# Redesigning a nanobody against a bacterial zinc finger protein

The target is a bacterial zinc finger protein with a DksA/TraR C4-type domain, a family best known for DksA, which binds RNA polymerase and tunes transcription.

Target sequence: MSSSPSPSSDVPAVGQRLRAELAAATEHYNQLKQDHEELLVDPAVIQEDRDASAQVLAAARIAMETAAAAVARWEDGTYGRCEVCGSEIPAERLEAFPEASRCMACST

The binder is a nanobody, numbered here sequentially along its chain.

Starting nanobody: EVQLVESGGGQVETGGSLRLSCQASGSLLSFFYAAWFRQRPGKEREFVATIRVFTGSATYGSSVKGRFTISRDNAKSTVYLQMNSLKPEDTAVYYCYAPNDDTESWGQGTQVTVSS

Backbone model:
Amino acid sequence: MSSSPSPSSDVPAVGQRLRAELAAATEHYNQLKQDHEELLVDPAVIQEDRDASAQVLAAARIAMETAAAAVARWEDGTYGRCEVCGSEIPAERLEAFPEASRCMACST
Amino acid sequence: EVQLVESGGGQVETGGSLRLSCQASGSLLSFFYAAWFRQRPGKEREFVATIRVFTGSATYGSSVKGRFTISRDNAKSTVYLQMNSLKPEDTAVYYCYAPNDDTESWGQGTQVTVSS
Repeated sequence: MSSSPSPSSDVPAVGQRLRAELAAATEHYNQLKQDHEELLVDPAVIQEDRDASAQVLAAARIAMETAAAAVARWEDGTYGRCEVCGSEIPAERLEAFPEASRCMACST
Repeated sequence: EVQLVESGGGQVETGGSLRLSCQASGSLLSFFYAAWFRQRPGKEREFVATIRVFTGSATYGSSVKGRFTISRDNAKSTVYLQMNSLKPEDTAVYYCYAPNDDTESWGQGTQVTVSS
């Protein structure tokens, strides 16, 4: 192995992933919001289509907010800790779901 | 409870390909991510790949990057793992995993065996 790999390269990789997910979720939300606003003013659009668009937009907003919260936890040094009990979140859970903020023992 | 059922495992020669499927009993949209893990003989379970259900954004473990592709079809409630350029060290039980805020589901696993 070369002498150059440093621990800091692995640590920024987690932060880089979280920021990339936030950027993607933000772009997705903004596009859906624009689409929804166009539906609100179009007299040819029926209420079922507006309601469906609103539900998709609400889900995208939650995804964006979840990604933003994960970036915030990374930046303030609390990433990987359960927001309810303070225990470390299992590594398998974080590898699959990097925005996780709760461990499995802390449902509701 | 959402159940996850893997299929598509089997035996294949080195360099071959397999496609795994994971069928969810409910909507995949009830999860934020869907993922594959594997457990090689005598080893701890390890991360393979994850996909963000809403956007399709995927992340891979370093040992499989470039060879495996995770995808999903939300209309069919199915997650896939396309495995190319298989090596004997890919021999493992592959598990489907789906988490959300405070719950998770695991599949029962499907065996993949790569012969030299």

The site has two parts. One is a helical face lined with small residues (target A59, A60, A63) and edged by R17, E21 and H28. The other runs from a charged helix (target E92, R93, E95, A96) into a loop (F97 to R102), with M104, S107 and T108 beyond it. All structures and binding outcomes below were computed, and none has been tested in the laboratory.

Each variant was built on the template, meaning the best design so far.

## Trial 1: N100G/D102G/T103D

These three substitutions sit in CDR3. In the starting design, the backbones of N100 and T103 each hydrogen-bonded to target R93, while D102 only grazed R93, R102 and the residues near S107.

The variant is predicted to impair binding, so the starting design remained the template. G100 kept its hydrogen bond and G102 gained a backbone one to target S107, but D103 and the neighboring D101 both lost theirs to R93. Glycine makes a loop more flexible, which may have contributed, though the three changes cannot be separated.

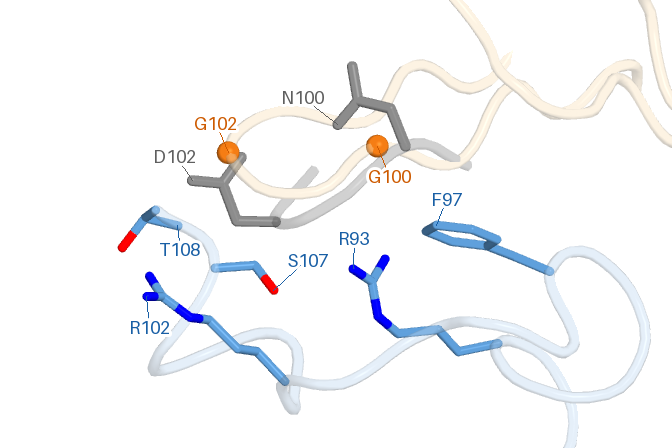
Close-up of N100G and D102G near target R93, F97, R102, S107 and T108, with the old side chains in gray, the new ones in orange and the target's residues in blue. Here and below, any dashes link polar atoms that lie close in one sampled model; the discussion ignores those that don't recur across predictions.

## Trial 2: F32L/F54V/S57T

F32 in CDR1 packed against target F97. In CDR2, F54 lay on target A59, and S57 hydrogen-bonded to target E21.

By the score this variant is superior to the starting design, and it became the new template. L32 now reached target A63 and T66 as well as F97. V54 covered A59 and A60, and its backbone hydrogen-bonded to H28. T57 kept only a light touch on E21. A likely reason is that compact, greasy side chains sit more easily than phenylalanine on a surface of alanines.

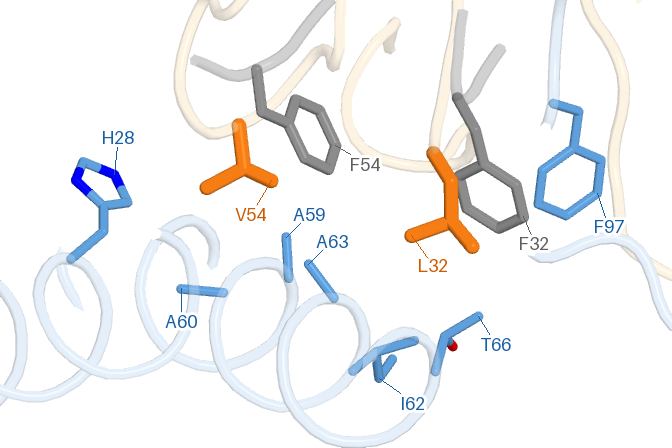
Close-up of F32L and F54V beside target H28, A59, A60, I62, A63, T66 and F97.

## Trial 3: V54Y/Y97L/D102G

V54 was the valine lying on target A59 and A60. Y97 in CDR3 packed on target A96, and the backbone of D102 hydrogen-bonded to target S107.

The modelled interface deteriorates badly, and the template stayed as it was. The nanobody shifted on the target. Y54 touched only H28, L97 found no lasting partner, and G102 merely skimmed R102 and S107. L32 also came away from F97, and Y33 from A96 and P98. Tyrosine is much larger than valine and may not have fitted over the alanines, but the other two changes could also be to blame.

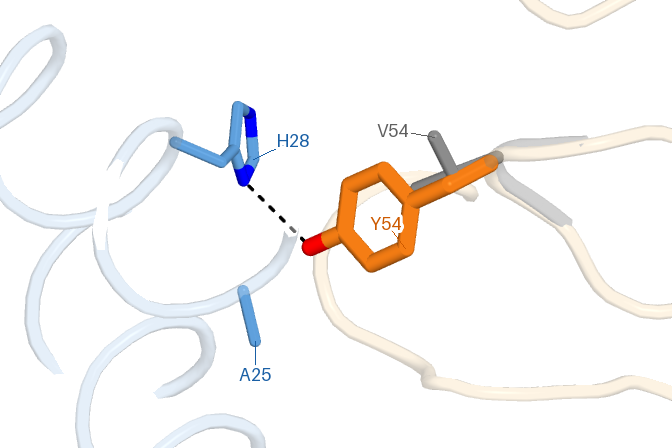
Close-up of V54Y near target A25 and H28, with the old binder laid onto the new pose.

## Trial 4: V54T

This substitution tested position 54 alone, where valine packed on target A59 and A60 and its backbone hydrogen-bonded to H28.

Predicted binding was essentially unchanged, and the template was kept. T54 made only light contact with H28, A59 and A63, and the hydrogen bond disappeared. Threonine is close to valine in size, which may be why the swap was tolerated despite its added polarity.

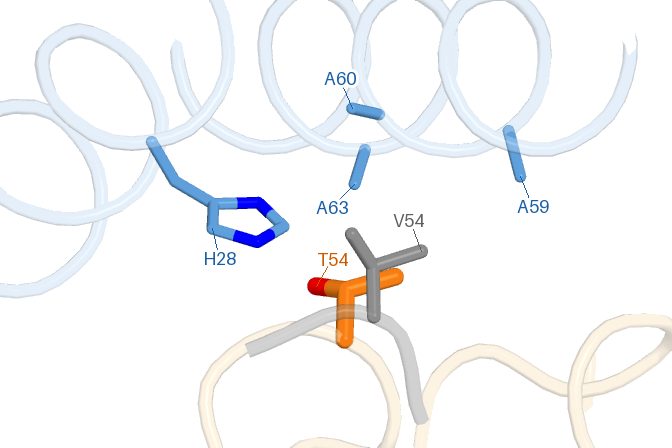
Close-up of V54T near target H28, A59, A60 and A63.

## Trial 5: T103L

T103, late in CDR3, hydrogen-bonded through its backbone to target R93.

The score hardly moved, so the template was retained. L103 lost that hydrogen bond and lightly touched R93, M104 and S107 instead. Leucine's greasy contact near M104 may roughly offset the lost bond.

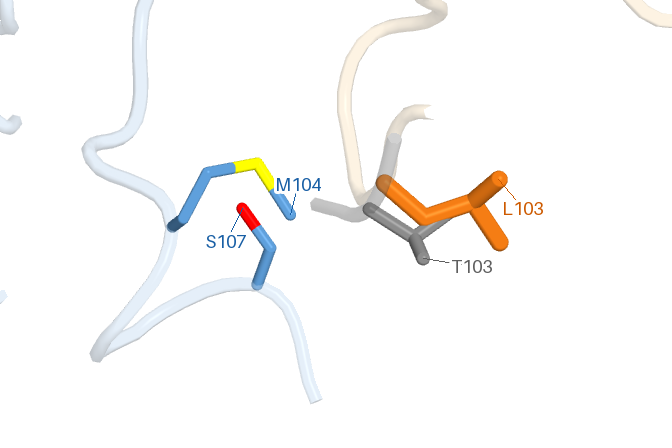
Close-up of T103L near target M104 and S107.

## Trial 6: L29V/L32Y/Y97F

Two of these substitutions are in CDR1. L29 packed on target V56 and A59, and L32 on A63, T66 and F97. The third, in CDR3, removed the hydroxyl of Y97, whose ring lay on A96.

This variant is predicted to diminish binding strongly, and it was not carried forward. V29 lost its steady contacts. Y32 still packed on T66 and F97 but exchanged A63 for I62, and the binder's new F97 only grazed target R93. Valine is shorter than leucine and may not reach the helix from position 29, though the variant does not isolate that effect.

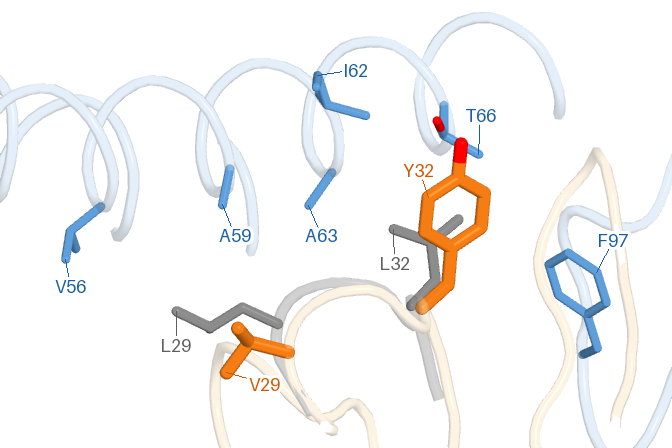
Close-up of L29V and L32Y near target V56, A59, I62, A63, T66 and F97.

## Trial 7: A35W/R52Y/E104Y

A35, at the end of CDR1, lightly touched target A96. R52 in CDR2 formed salt bridges with target E21 and E99, and its side chain hydrogen-bonded to the backbone of A63. E104 in CDR3 formed a salt bridge with R93 and packed on M104.

The variant is far inferior by the score, leaving the template in place. The model did not settle on a trustworthy arrangement, so the new contacts cannot be read. Tryptophan is far bulkier than alanine and may not fit at position 35, but the two lost charges complicate the picture.

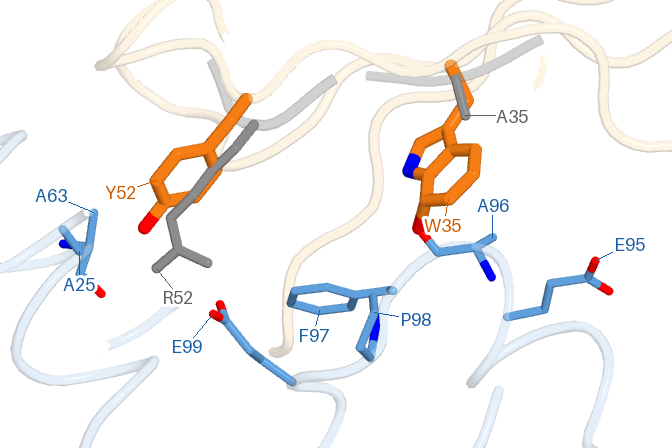
Close-up of A35W and R52Y near target A25, A63, E95, A96, F97, P98 and E99.

## Trial 8: A35P

Here position 35 changed alone, from the alanine that lightly touched target A96.

The substitution is expected to reduce affinity sharply, and the template did not change. P35 actually packed more firmly on A96, but Y33 lost its contact with that residue and framework R45 lost its salt bridge with target E92. Proline restricts the backbone, which may have disturbed these neighbors.

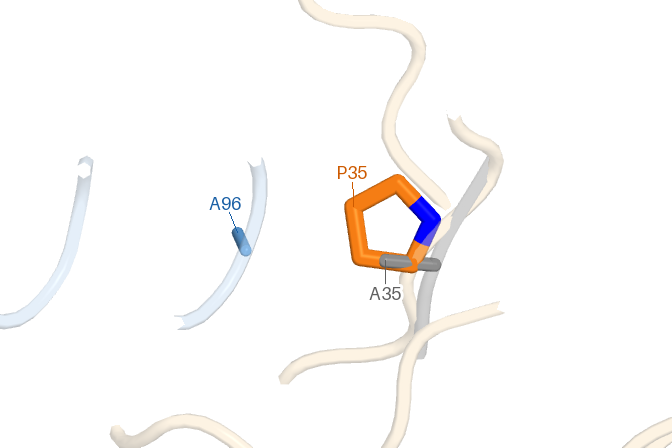
Close-up of A35P beside target A96.

## Trial 9: T50E/T59E/Y97D

All three substitutions introduced acids. T50 in CDR2 packed on target A96, and its side chain hydrogen-bonded to that residue's backbone. T59 packed on R17, and Y97 on A96.

Binding is predicted to be strongly impaired, so the earlier template stood. No dependable pose emerged, and the new contacts remain unknown. An acid at position 50 would lie near target E95, where like charges repel. E59 should have suited R17 on charge alone, so it is a less obvious culprit.

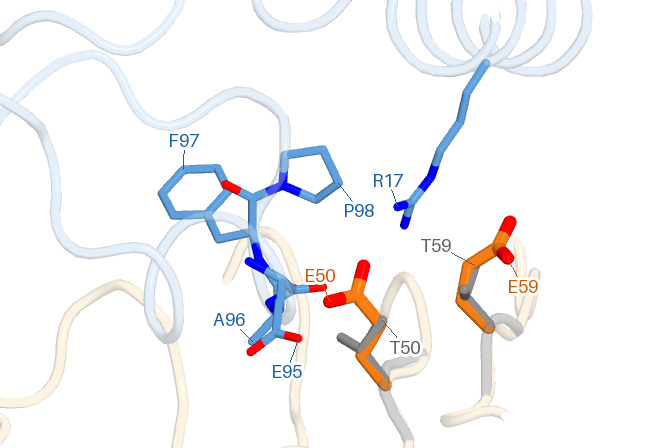
Close-up of T50E and T59E near target R17, E95, A96, F97 and P98, with the variant laid onto the earlier design's pose.

## Trial 10: Y97E/N100W/E104L

These substitutions are all in CDR3. Y97 packed on target A96, the backbone of N100 hydrogen-bonded to R93, and E104 paired with R93 while touching M104.

The modelled interface deteriorates, and the template was unchanged. E97 formed a new salt bridge with R93, and L104 packed on R93 and M104. W100 had no steady partner. The binder also shifted, costing Y33 its contacts with target P98 and E99. Those losses may outweigh the new charge pair, although no single change can be blamed.

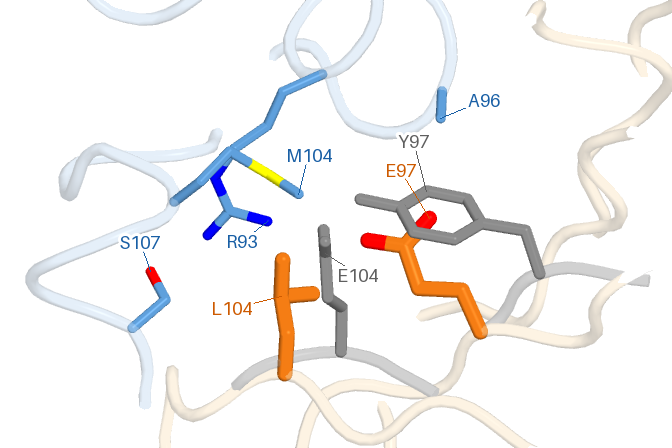
Close-up of Y97E and E104L near target R93, A96, M104 and S107.

## Trial 11: Y33I/P99F/D101Y

Y33 in CDR1 packed along target A96, F97, P98 and E99 and hydrogen-bonded to E99. In CDR3, P99 packed on F97, and the backbone of D101 hydrogen-bonded to R93.

This combination is predicted to weaken binding greatly, and it was set aside. I33 kept only F97. F99 covered both R93 and F97, while Y101 just skimmed R102 and S107. The pose moved again, and the salt bridge between R45 and target E92 was lost. Isoleucine has neither tyrosine's ring nor its hydroxyl, a plausible part of the loss.

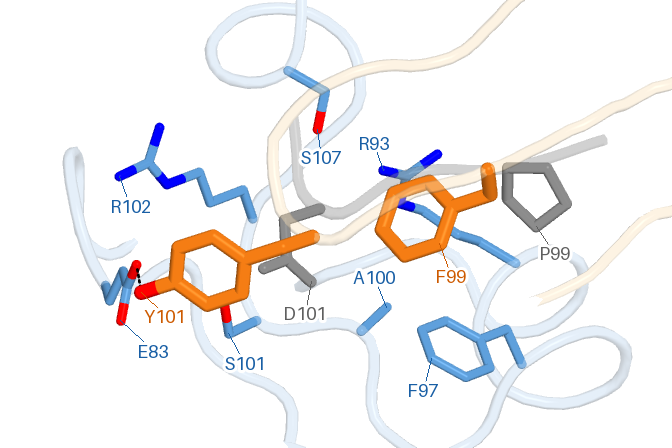
Close-up of P99F and D101Y near target E83, R93, F97, A100, S101, R102 and S107.

## Trial 12: D101M/D102N/E104M

Three neighboring CDR3 acids were replaced. D101 and D102 hydrogen-bonded through their backbones to target R93 and S107 respectively, and E104 formed a salt bridge with R93.

The variant is far inferior by the score, so the template held. The model gave no reliable pose to interpret. Removing three negative charges at once beside target R93 and R102 may have hurt, but which of them mattered is unclear.

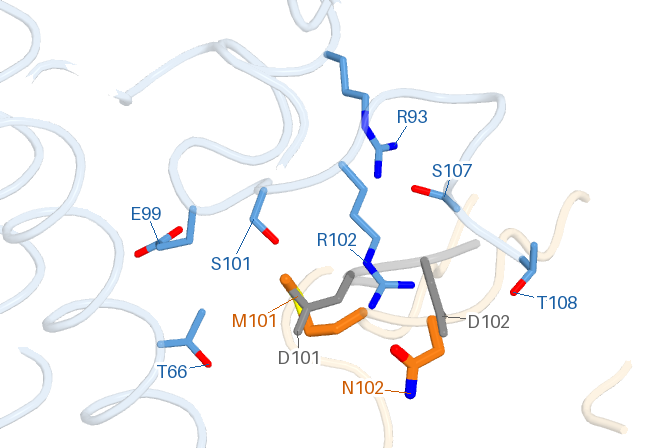
Close-up of D101M and D102N near target T66, R93, E99, S101, R102, S107 and T108.

## Trial 13: D101Y

This variant isolated a substitution seen earlier in a set. D101 still made its backbone hydrogen bond to target R93.

Even alone, the change is predicted to impair binding severely, and the template remained. Y101 packed on I62 and T66 and hydrogen-bonded to T66 and to the backbone of I62. Meanwhile, Y33 left A96 and framework W106 left E92. The large ring may have claimed new partners at the expense of the rest of the interface.

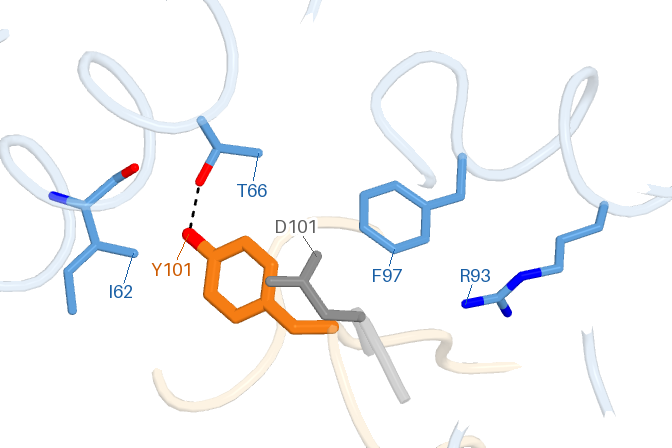
Close-up of D101Y near target I62, T66, R93 and F97.

## Trial 14: T59W/P99Q/T103D

T59 packed on target R17, P99 on F97, and the backbone of T103 hydrogen-bonded to R93.

Affinity is expected to fall steeply, and the template was not replaced. W59 packed on R17 and P98, but Q99 only brushed R93 and F97, and D103 barely met T108. L32 lost F97, and Y33 lost A96. Polar glutamine is a poorer match than proline for the greasy F97, one possible factor among three.

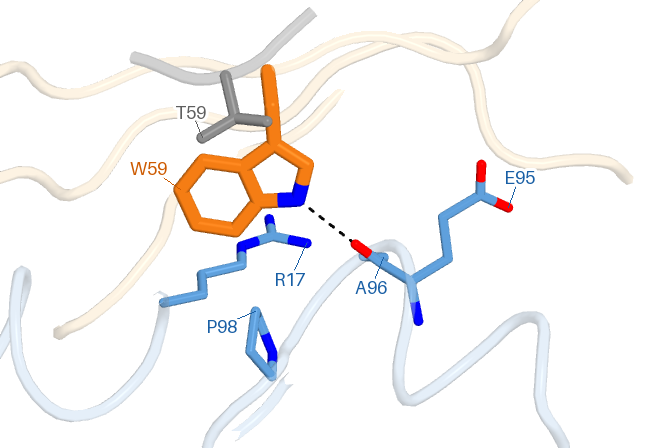
Close-up of T59W near target R17, E95, A96 and P98.

## Trial 15: A34V/P99V/D102Y

A34 in CDR1 had no steady contact with the target. P99 packed on target F97, and the backbone of D102 hydrogen-bonded to S107.

The variant is predicted to improve binding and became the new template. V99 stayed on F97, Y102 packed on R102, and the side chain of D101 now hydrogen-bonded to the backbone of R102. V34 still touched nothing, and E104 gave up its salt bridge with R93. Tyrosine offers R102 a broader surface than aspartate, which may have helped, but the three changes were not tested separately.

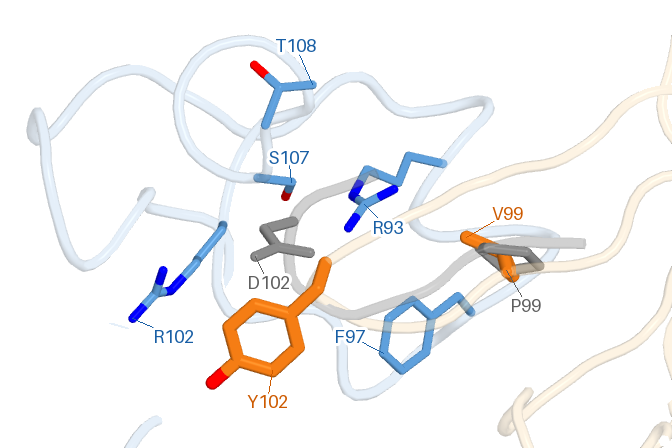
Close-up of P99V and D102Y near target R93, F97, R102, S107 and T108.

## Trial 16: R52N

R52 was the CDR2 arginine that paired with target E21 and E99 and whose side chain hydrogen-bonded to the backbone of A63.

With asparagine there, the modelled interface improves, and this variant took over as the template. N52 only lightly touched E21 and E99, while nearby T55 gained packing on A25. The contacts do not explain the gain, since the arginine appeared to have much more to offer.

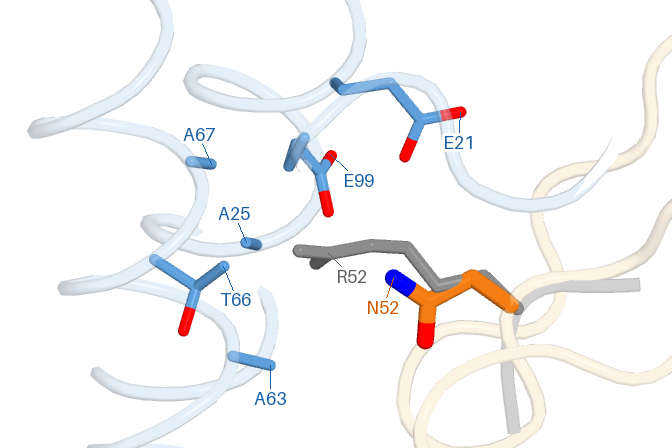
Close-up of R52N near target E21, A25, A63, T66, A67 and E99.

## Trial 17: Y97N

Y97 still packed its ring on target A96 in CDR3.

Replacing it left predicted binding about level, and the template was kept. N97 made only slight contact with A96, and Y33 also lost its packing there. The ring at position 97 therefore seems to contribute little by itself.

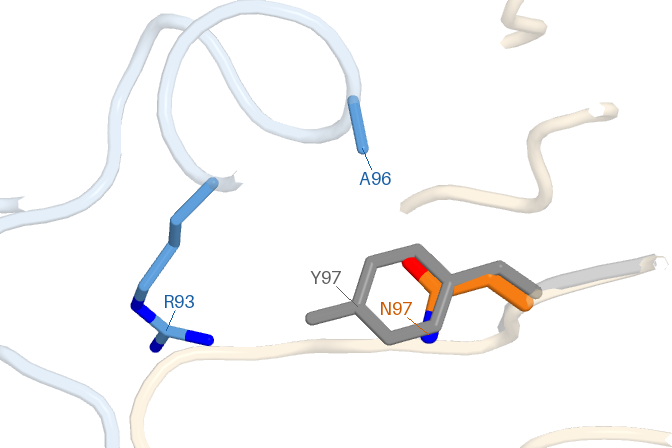
Close-up of Y97N near target R93 and A96.

## Trial 18: T50Y/D101N/Y102N

T50 packed on target A96 and hydrogen-bonded to its backbone. D101 now packed on F97 and hydrogen-bonded to S101, to the backbones of S101 and R102, and through its own backbone to S107. Y102 lay lightly against R102, S107 and T108.

The variant is predicted to diminish binding drastically, so the template stood. Y50 packed on E95, A96 and P98 but lost the hydrogen bond. N101 kept most of its predecessor's contacts, and N102 touched slightly less. L32 also left F97, and Y33 left A96. Tyrosine's bulk at position 50 is a reasonable suspect, though not an isolated one.

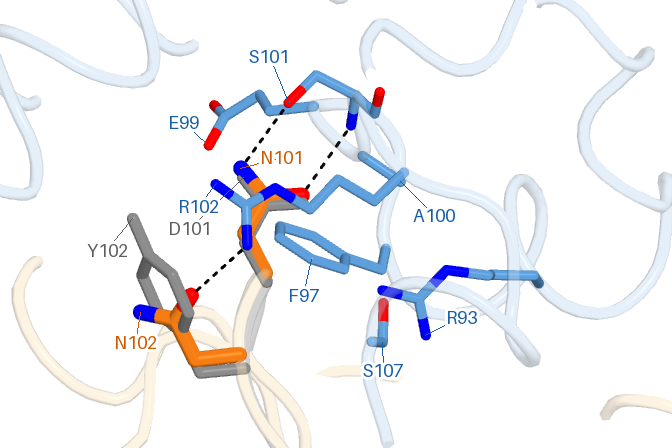
Close-up of D101N and Y102N near target R93, F97, E99, A100, S101, R102 and S107.

## The best design

The best design overall was the R52N variant, which also carried F32L, F54V, S57T, A34V, P99V and D102Y. It is predicted to bind far better than the starting nanobody.

Final sequence: EVQLVESGGGQVETGGSLRLSCQASGSLLSFLYVAWFRQRPGKEREFVATINVVTGTATYGSSVKGRFTISRDNAKSTVYLQMNSLKPEDTAVYYCYAVNDYTESWGQGTQVTVSS

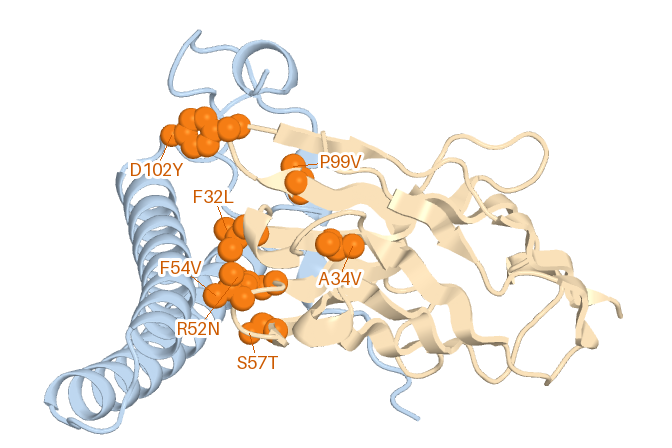
The whole final complex, with the target in pale blue, the binder in pale orange and the side chains that differ from the start shown as orange spheres.

## What this target wants from a binder

On the helical face, the predictions favor compact side chains: leucine at 32 and valine at 54, resting on target A59, A60, A63, T66 and F97. Threonine at 54 was tolerated. Tyrosine at either position appeared only in poor combinations, so bulk there is a risk rather than a proven fault. L29 also belongs to this greasy patch.

Around target A96 and the loop after it, Y33 is best kept for its ring and its hydrogen bond to E99, although it was never tested alone. Position 50 suits a small side chain that can hydrogen-bond to the backbone of A96, as threonine does. Glutamate and tyrosine there both came in losing sets. Position 35 should stay small and unconstrained, because proline alone was strongly unfavorable.

In CDR3, position 99 calls for a modest greasy residue against target F97, with valine part of a winning set. Aspartate at 101 is the clearest requirement: tyrosine alone was very costly, and methionine and asparagine fared badly in company. Tyrosine at 102 looks promising against R102, but its benefit was never isolated. Positions 97 and 103 are more forgiving, since asparagine and leucine, respectively, changed little.

Charge needs care. Asparagine was favored over arginine at 52 despite the acids nearby, so an apparent salt bridge is no guarantee of a better prediction. E104 is worth keeping as a precaution, because every replacement came in a losing set, yet its salt bridge with target R93 is absent from the best design. Above all, the predictions favor modest changes that leave the contacts of L32 and Y33 undisturbed.